The target is the phage tail assembly protein from Pseudomonas, or possibly one domain of it.

Target sequence: MPSWLSVTTDQAVVTLTCPSEINGVSVDKLPLRSPTVGDVRAANRDAAGDAEQRELVLFASLAGAPIADLEGLKLVDFNRLQAGYFRMDQDDGI

Starting nanobody binder, numbered sequentially along the chain: QVQLVESGGGLVQAGGSLRLSCAASGRTSSIYAMGWFRQAQGKEREFVATILWNGDVTYYTNSVKGRFTISRDDATNTVYLQMNSLKPEDTAIYYCAAFSRNGIPFGRAAIPNAYWGQGTQVTVSS

All structures and binding effects described here come from computational prediction, not from measurement.

The first mutant changed Tyr32 to Leu in the binder's CDR1, where the tyrosine only grazed target Gln11. Predicted affinity increased relative to the starting design. The leucine rested against target Asp10, while binder Asn54 and Arg101 gained hydrogen bonds to the backbones of target Ser6 and Ser34, respectively. The smaller side chain may have let neighboring loops settle closer. This mutant became the baseline.

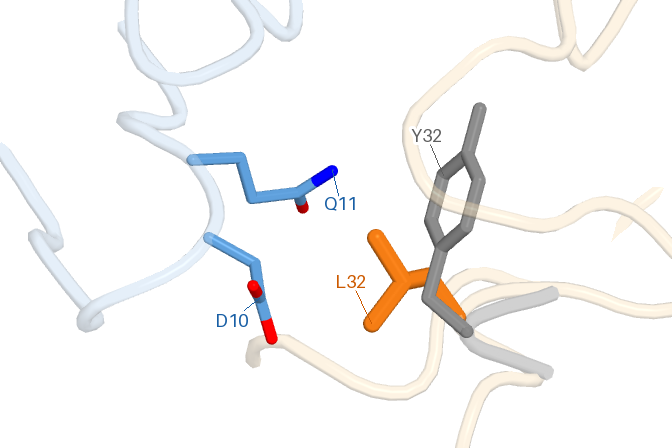
Tyr32 to Leu beside target Asp10 and Gln11, with the old side chain gray, the new one orange and target residues blue. Only one of the repeated predictions is pictured each time, with dashes for its possible hydrogen bonds; the text follows the consensus of the predictions, so the two can differ.

Binder Asn54, in CDR2, was changed to Ser. The asparagine had hydrogen-bonded to the side chain and backbone of target Ser6 and lain against Thr8 and Val13. The affinity prediction showed a decline from the baseline. Serine merely brushed target Gln11, and binder Arg101 lost its backbone bond. Serine was probably too short to reach the Ser6 strand.

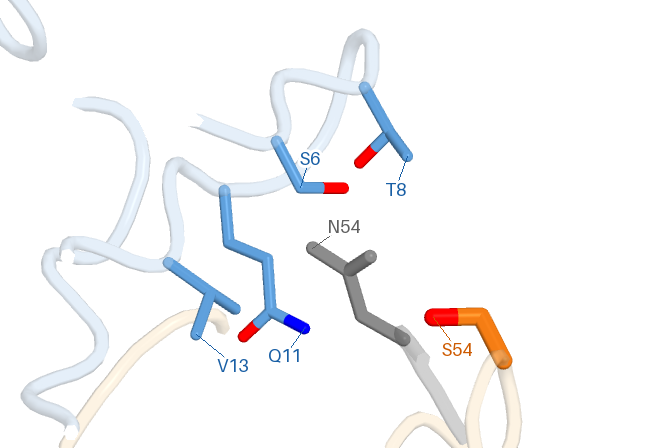
Asn54 to Ser, with target Ser6, Thr8, Gln11 and Val13.

In the binder's CDR3, Phe106 was changed to Lys. Its ring had nestled among target Ile22, Asn23, Val25, Val27 and Pro31. For predicted binding, the mutation was very harmful. No reliable complex emerged, plausibly because this largely hydrophobic patch could not accommodate a charge.

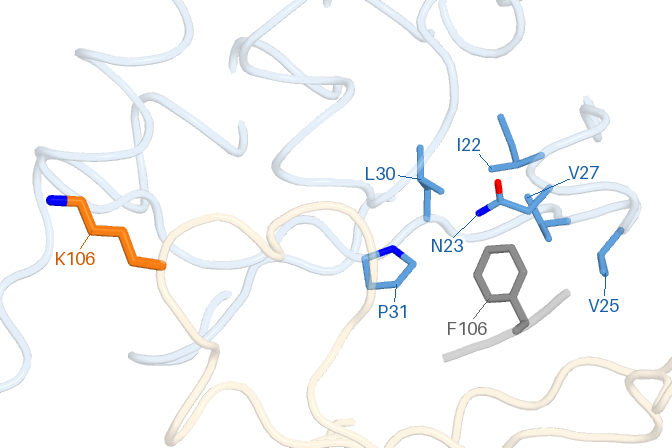
Phe106 to Lys, overlaid on the baseline pose near target Ile22, Val25, Val27 and Pro31.

Binder Arg101, also in CDR3, was changed to Tyr. The arginine had bonded to the backbone of target Ser34, close to the similarly charged Arg33. With tyrosine on the binder, predicted affinity fell far below the baseline. The mutant could not be placed with confidence. Any relief from charge repulsion apparently failed to make up for losing arginine's flexible reach.

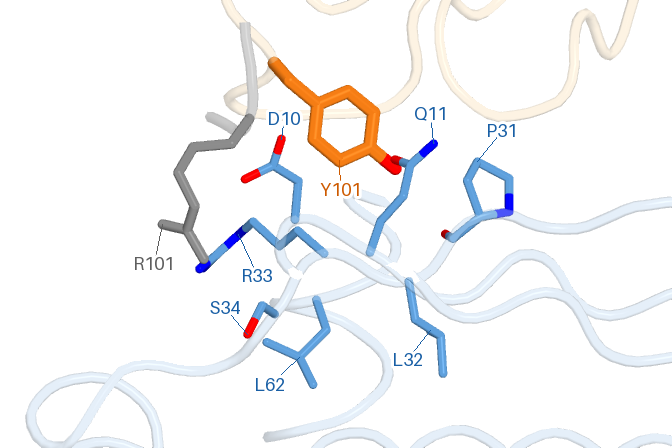
Arg101 to Tyr, with target Asp10, Arg33 and Ser34.

Binder Arg101 to Gly removed the side chain lying by target Arg33 and Ser34 altogether. The affinity estimate declined from the baseline. Glycine made only faint contact with target Arg33, and the Ser34 bond disappeared. Binder Ile104 gained contact with target Pro31, but binder Asn54 lost its bond to the Ser6 backbone, suggesting that arginine helped position the wider interface.

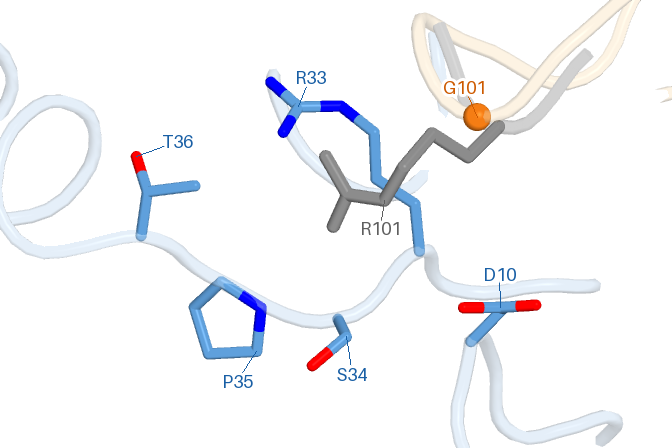
Arg101 to Gly, with target Asp10, Arg33 and Ser34.

Binder Phe106 to Thr put a small, uncharged residue in place of the ring that spanned target Ile22 to Pro31. This was severely detrimental to modelled binding, and no dependable pose was found. Taken with the lysine result, it suggested that avoiding charge was not enough and that the patch needed a large nonpolar surface.

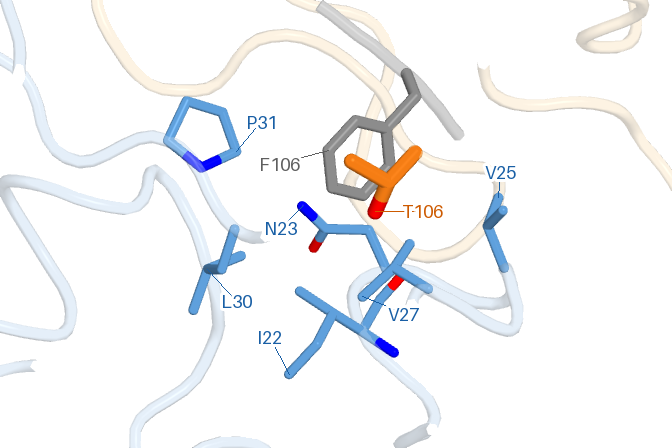
Phe106 to Thr, overlaid on the baseline pose near target Ile22, Val25, Val27 and Pro31.

Binder Asn54 to Gln lengthened the amide side chain that met target Ser6, Thr8 and Val13. Predicted affinity rose above the baseline. Glutamine kept the existing contacts and added hydrogen bonds to target Thr8 and Gln11. The extra methylene probably brought the amide within reach of polar groups on both strands. The mutation joined Leu32 in the baseline.

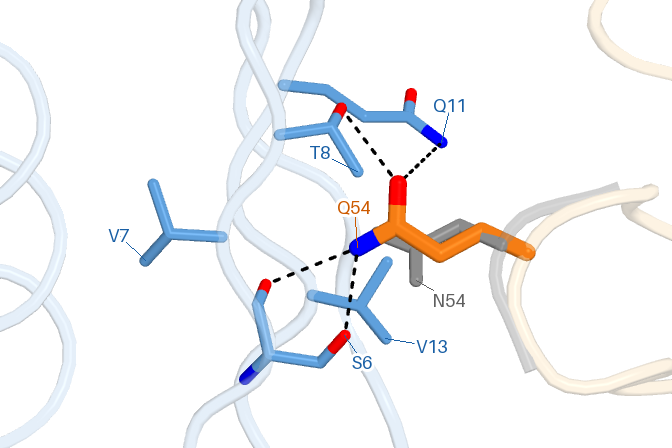
Asn54 to Gln, with target Ser6, Thr8, Gln11 and Val13.

Binder Ala109, in CDR3, was changed to Met. The alanine had only skimmed target Asn23 and Gly64. The affinity prediction marked a decline from the baseline. Methionine reached target Pro66, and binder Arg101 formed a salt bridge with target Asp10. These gains did not explain the result, although the added bulk may have displaced the loop.

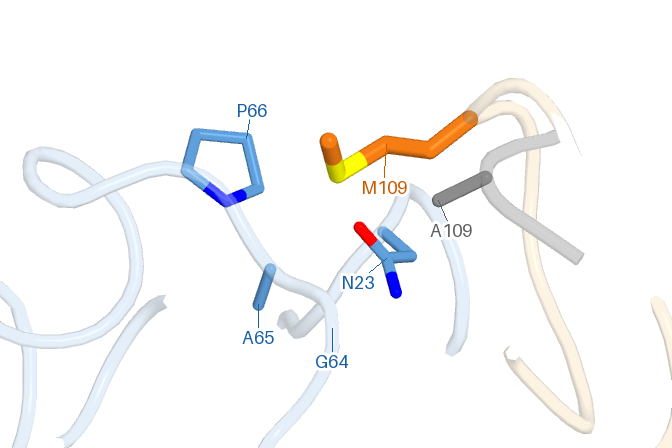
Ala109 to Met, with target Asn23, Gly64 and Pro66.

In the binder's CDR2, Tyr59 was changed to Gln. The tyrosine had lain across target Val27 and Lys29 and hydrogen-bonded to the Lys29 backbone. For predicted binding, the change was highly damaging, and the binder's placement became uncertain. Glutamine can also form hydrogen bonds, so the ring's flat surface and rigid reach were probably what it could not replace.

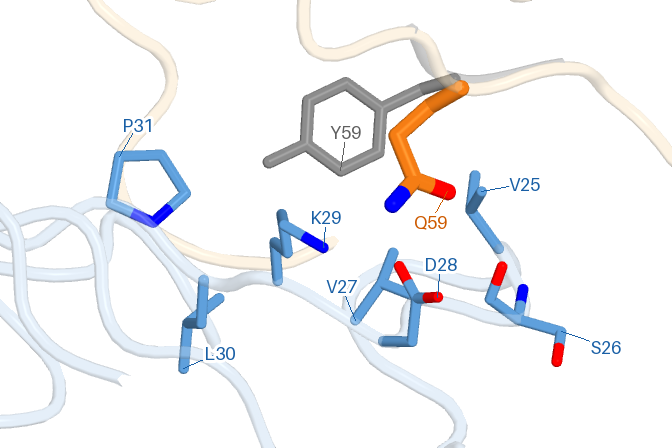
Tyr59 to Gln, overlaid on the baseline pose near target Val27 and Lys29.

Binder Arg101 to Gly was tested again, now alongside Gln54, with the arginine still bonded to the target's Ser34 backbone near Arg33. Predicted affinity decreased relative to the baseline. Glycine had no lasting contact with the target, and the stronger network at binder position 54 evidently did not make the arginine dispensable.

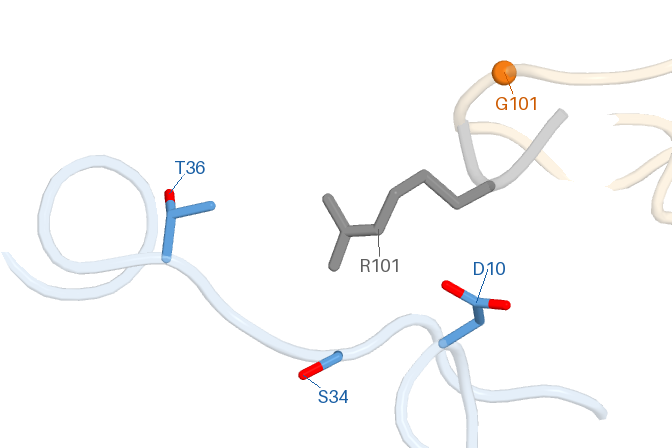
Arg101 to Gly, with target Asp10, Ser34 and Thr36.

Binder Val57, a CDR2 residue that leaned on target Lys29, was changed to Asp. The affinity estimate dropped steeply from the baseline, with no trustworthy binding geometry. An acid beside a lysine might seem attractive, but valine probably used the lysine's hydrocarbon stem, where a carboxylate would shed water without necessarily reaching the charged tip.

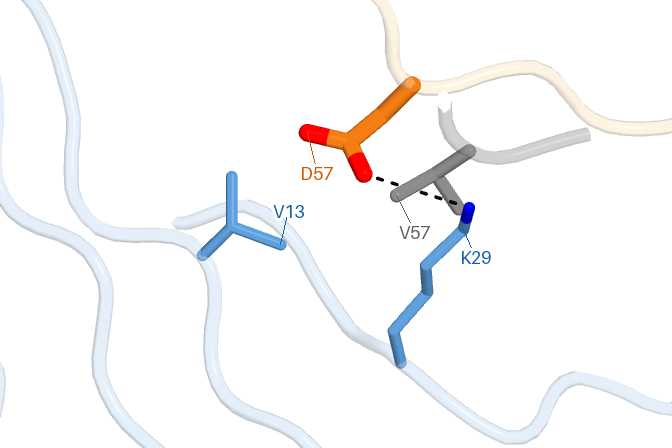
Val57 to Asp, with target Val13 and Lys29.

Binder Gln54 to Thr shortened the side chain that bonded to target Ser6, Thr8 and Gln11 and touched Val13. This was very harmful to computed binding. Threonine retained the Gln11 bond and the Val13 contact but lost Ser6 and Thr8. Like serine, it seemed too short to bridge the strands.

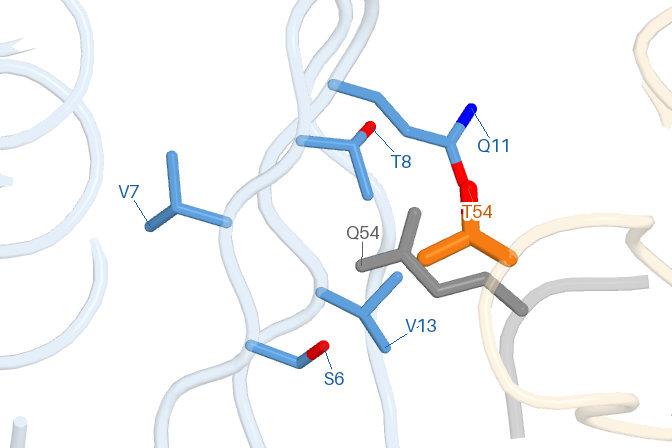
Gln54 to Thr, with target Ser6, Thr8, Gln11 and Val13.

Binder Phe106 to Lys was repeated with Gln54 present, replacing the ring set among target Ile22, Asn23, Val25, Val27 and Pro31. Predicted affinity sank far below the baseline, again without a credible pose. Extra hydrogen bonds in CDR2 apparently could not substitute for this hydrophobic anchor.

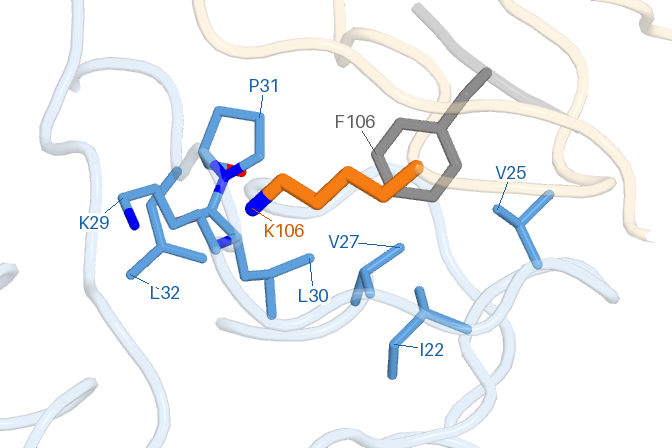
Phe106 to Lys, overlaid on the baseline pose near target Ile22, Val25, Val27 and Pro31.

Binder Arg101 to Tyr was also revisited with Gln54 present, at the position bonded to target Ser34 beside Arg33. The affinity prediction declined from the baseline. This time a pose emerged, with tyrosine just grazing target Arg33. Binder Lys65 bonded to the target's Ser26 backbone, binder Ile104 traded target Gly64 for Pro31, and binder Phe106 lost target Ile22. These shifts again suggested that arginine held CDR3 in place.

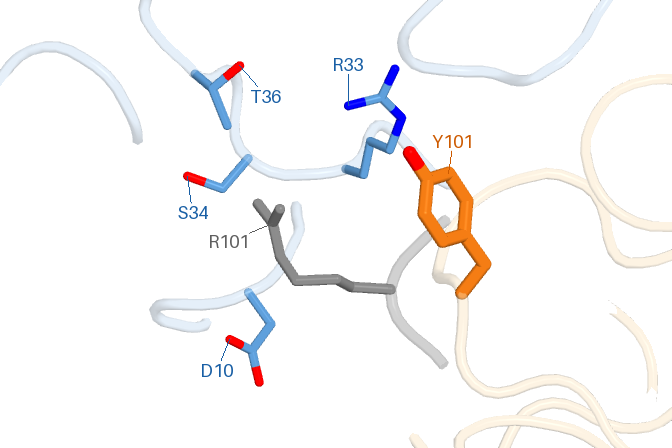
Arg101 to Tyr, with target Asp10, Arg33 and Ser34.

Binder Gln54 to Leu exchanged the amide bonded to target Ser6, Thr8 and Gln11 for a nonpolar group of similar size. For predicted binding, this was harmful. Leucine still touched those residues and Val13 but made no hydrogen bonds, implying that the site rewarded polar chemistry as well as shape.

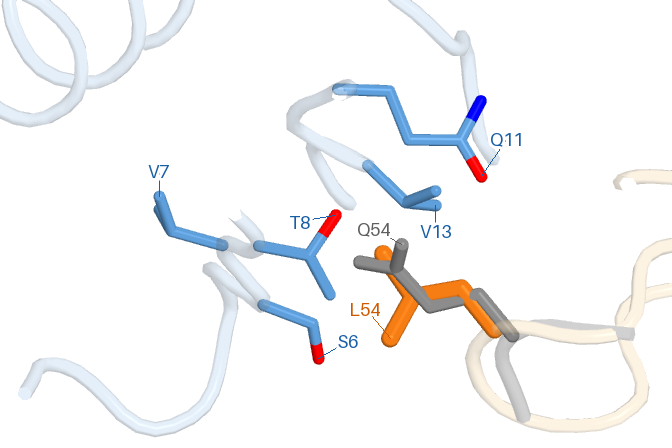
Gln54 to Leu, with target Ser6, Thr8, Gln11 and Val13.

Binder Ile104, in CDR3, was changed to Val. The isoleucine had contacted target Leu30, Ala63 and Gly64. With valine on the binder, predicted affinity increased relative to the baseline. Only the Gly64 contact remained, so the contacts did not account for the gain, though a smaller side chain may have eased crowding. The mutation was kept.

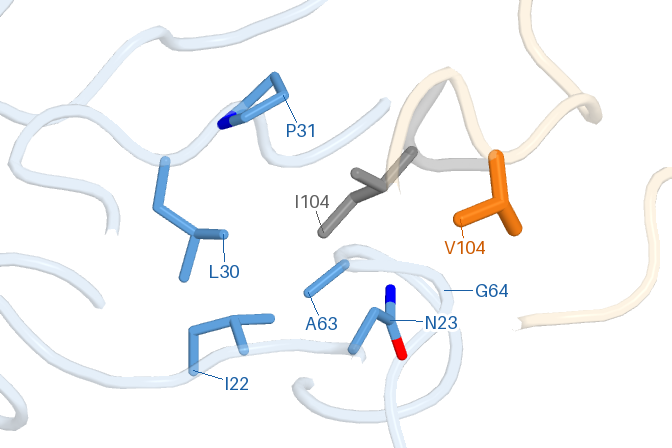
Ile104 to Val, with target Leu30, Ala63 and Gly64.

The best design combined Tyr32 to Leu, Asn54 to Gln and Ile104 to Val. It was predicted to bind far better than the starting nanobody, with moderate confidence in the modelled interface.

Final sequence: QVQLVESGGGLVQAGGSLRLSCAASGRTSSILAMGWFRQAQGKEREFVATILWQGDVTYYTNSVKGRFTISRDDATNTVYLQMNSLKPEDTAIYYCAAFSRNGVPFGRAAIPNAYWGQGTQVTVSS

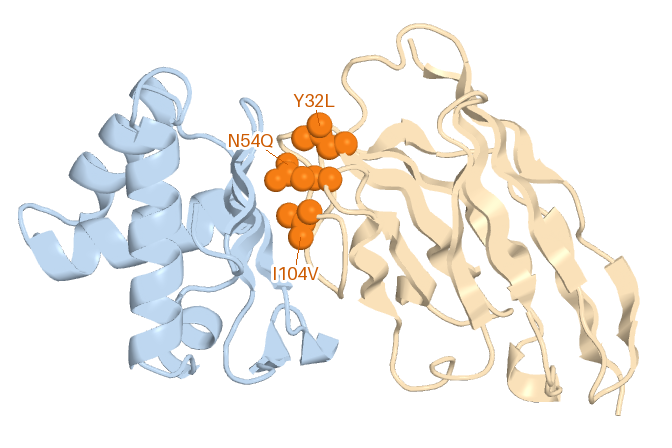
The final complex, with the target pale blue, the binder pale orange and the side chains that differ from the start as orange spheres.

For this target, the predictions favored a hydrophobic core bordered by well-placed hydrogen bonds. Binder Phe106 supplied a large nonpolar ring for the patch formed by target Ile22, Val25, Val27 and Pro31, while Tyr59 and Val57 covered target Lys29. Binder Phe47 and Leu52 touched target Val25 and Pro31, respectively, but went untested. At the borders, binder position 54 did best with a long amide reaching target Ser6, Thr8 and Gln11, and position 101 with arginine bonded to the Ser34 backbone, despite nearby Arg33. Less bulk was preferred at binder positions 32 (Leu), 104 (Val) and 109 (Ala). The predictions argued against charged or small polar residues at 106, an acid at 57, losing the ring at 59, short or nonpolar side chains at 54, and replacing Arg101 merely to separate like charges.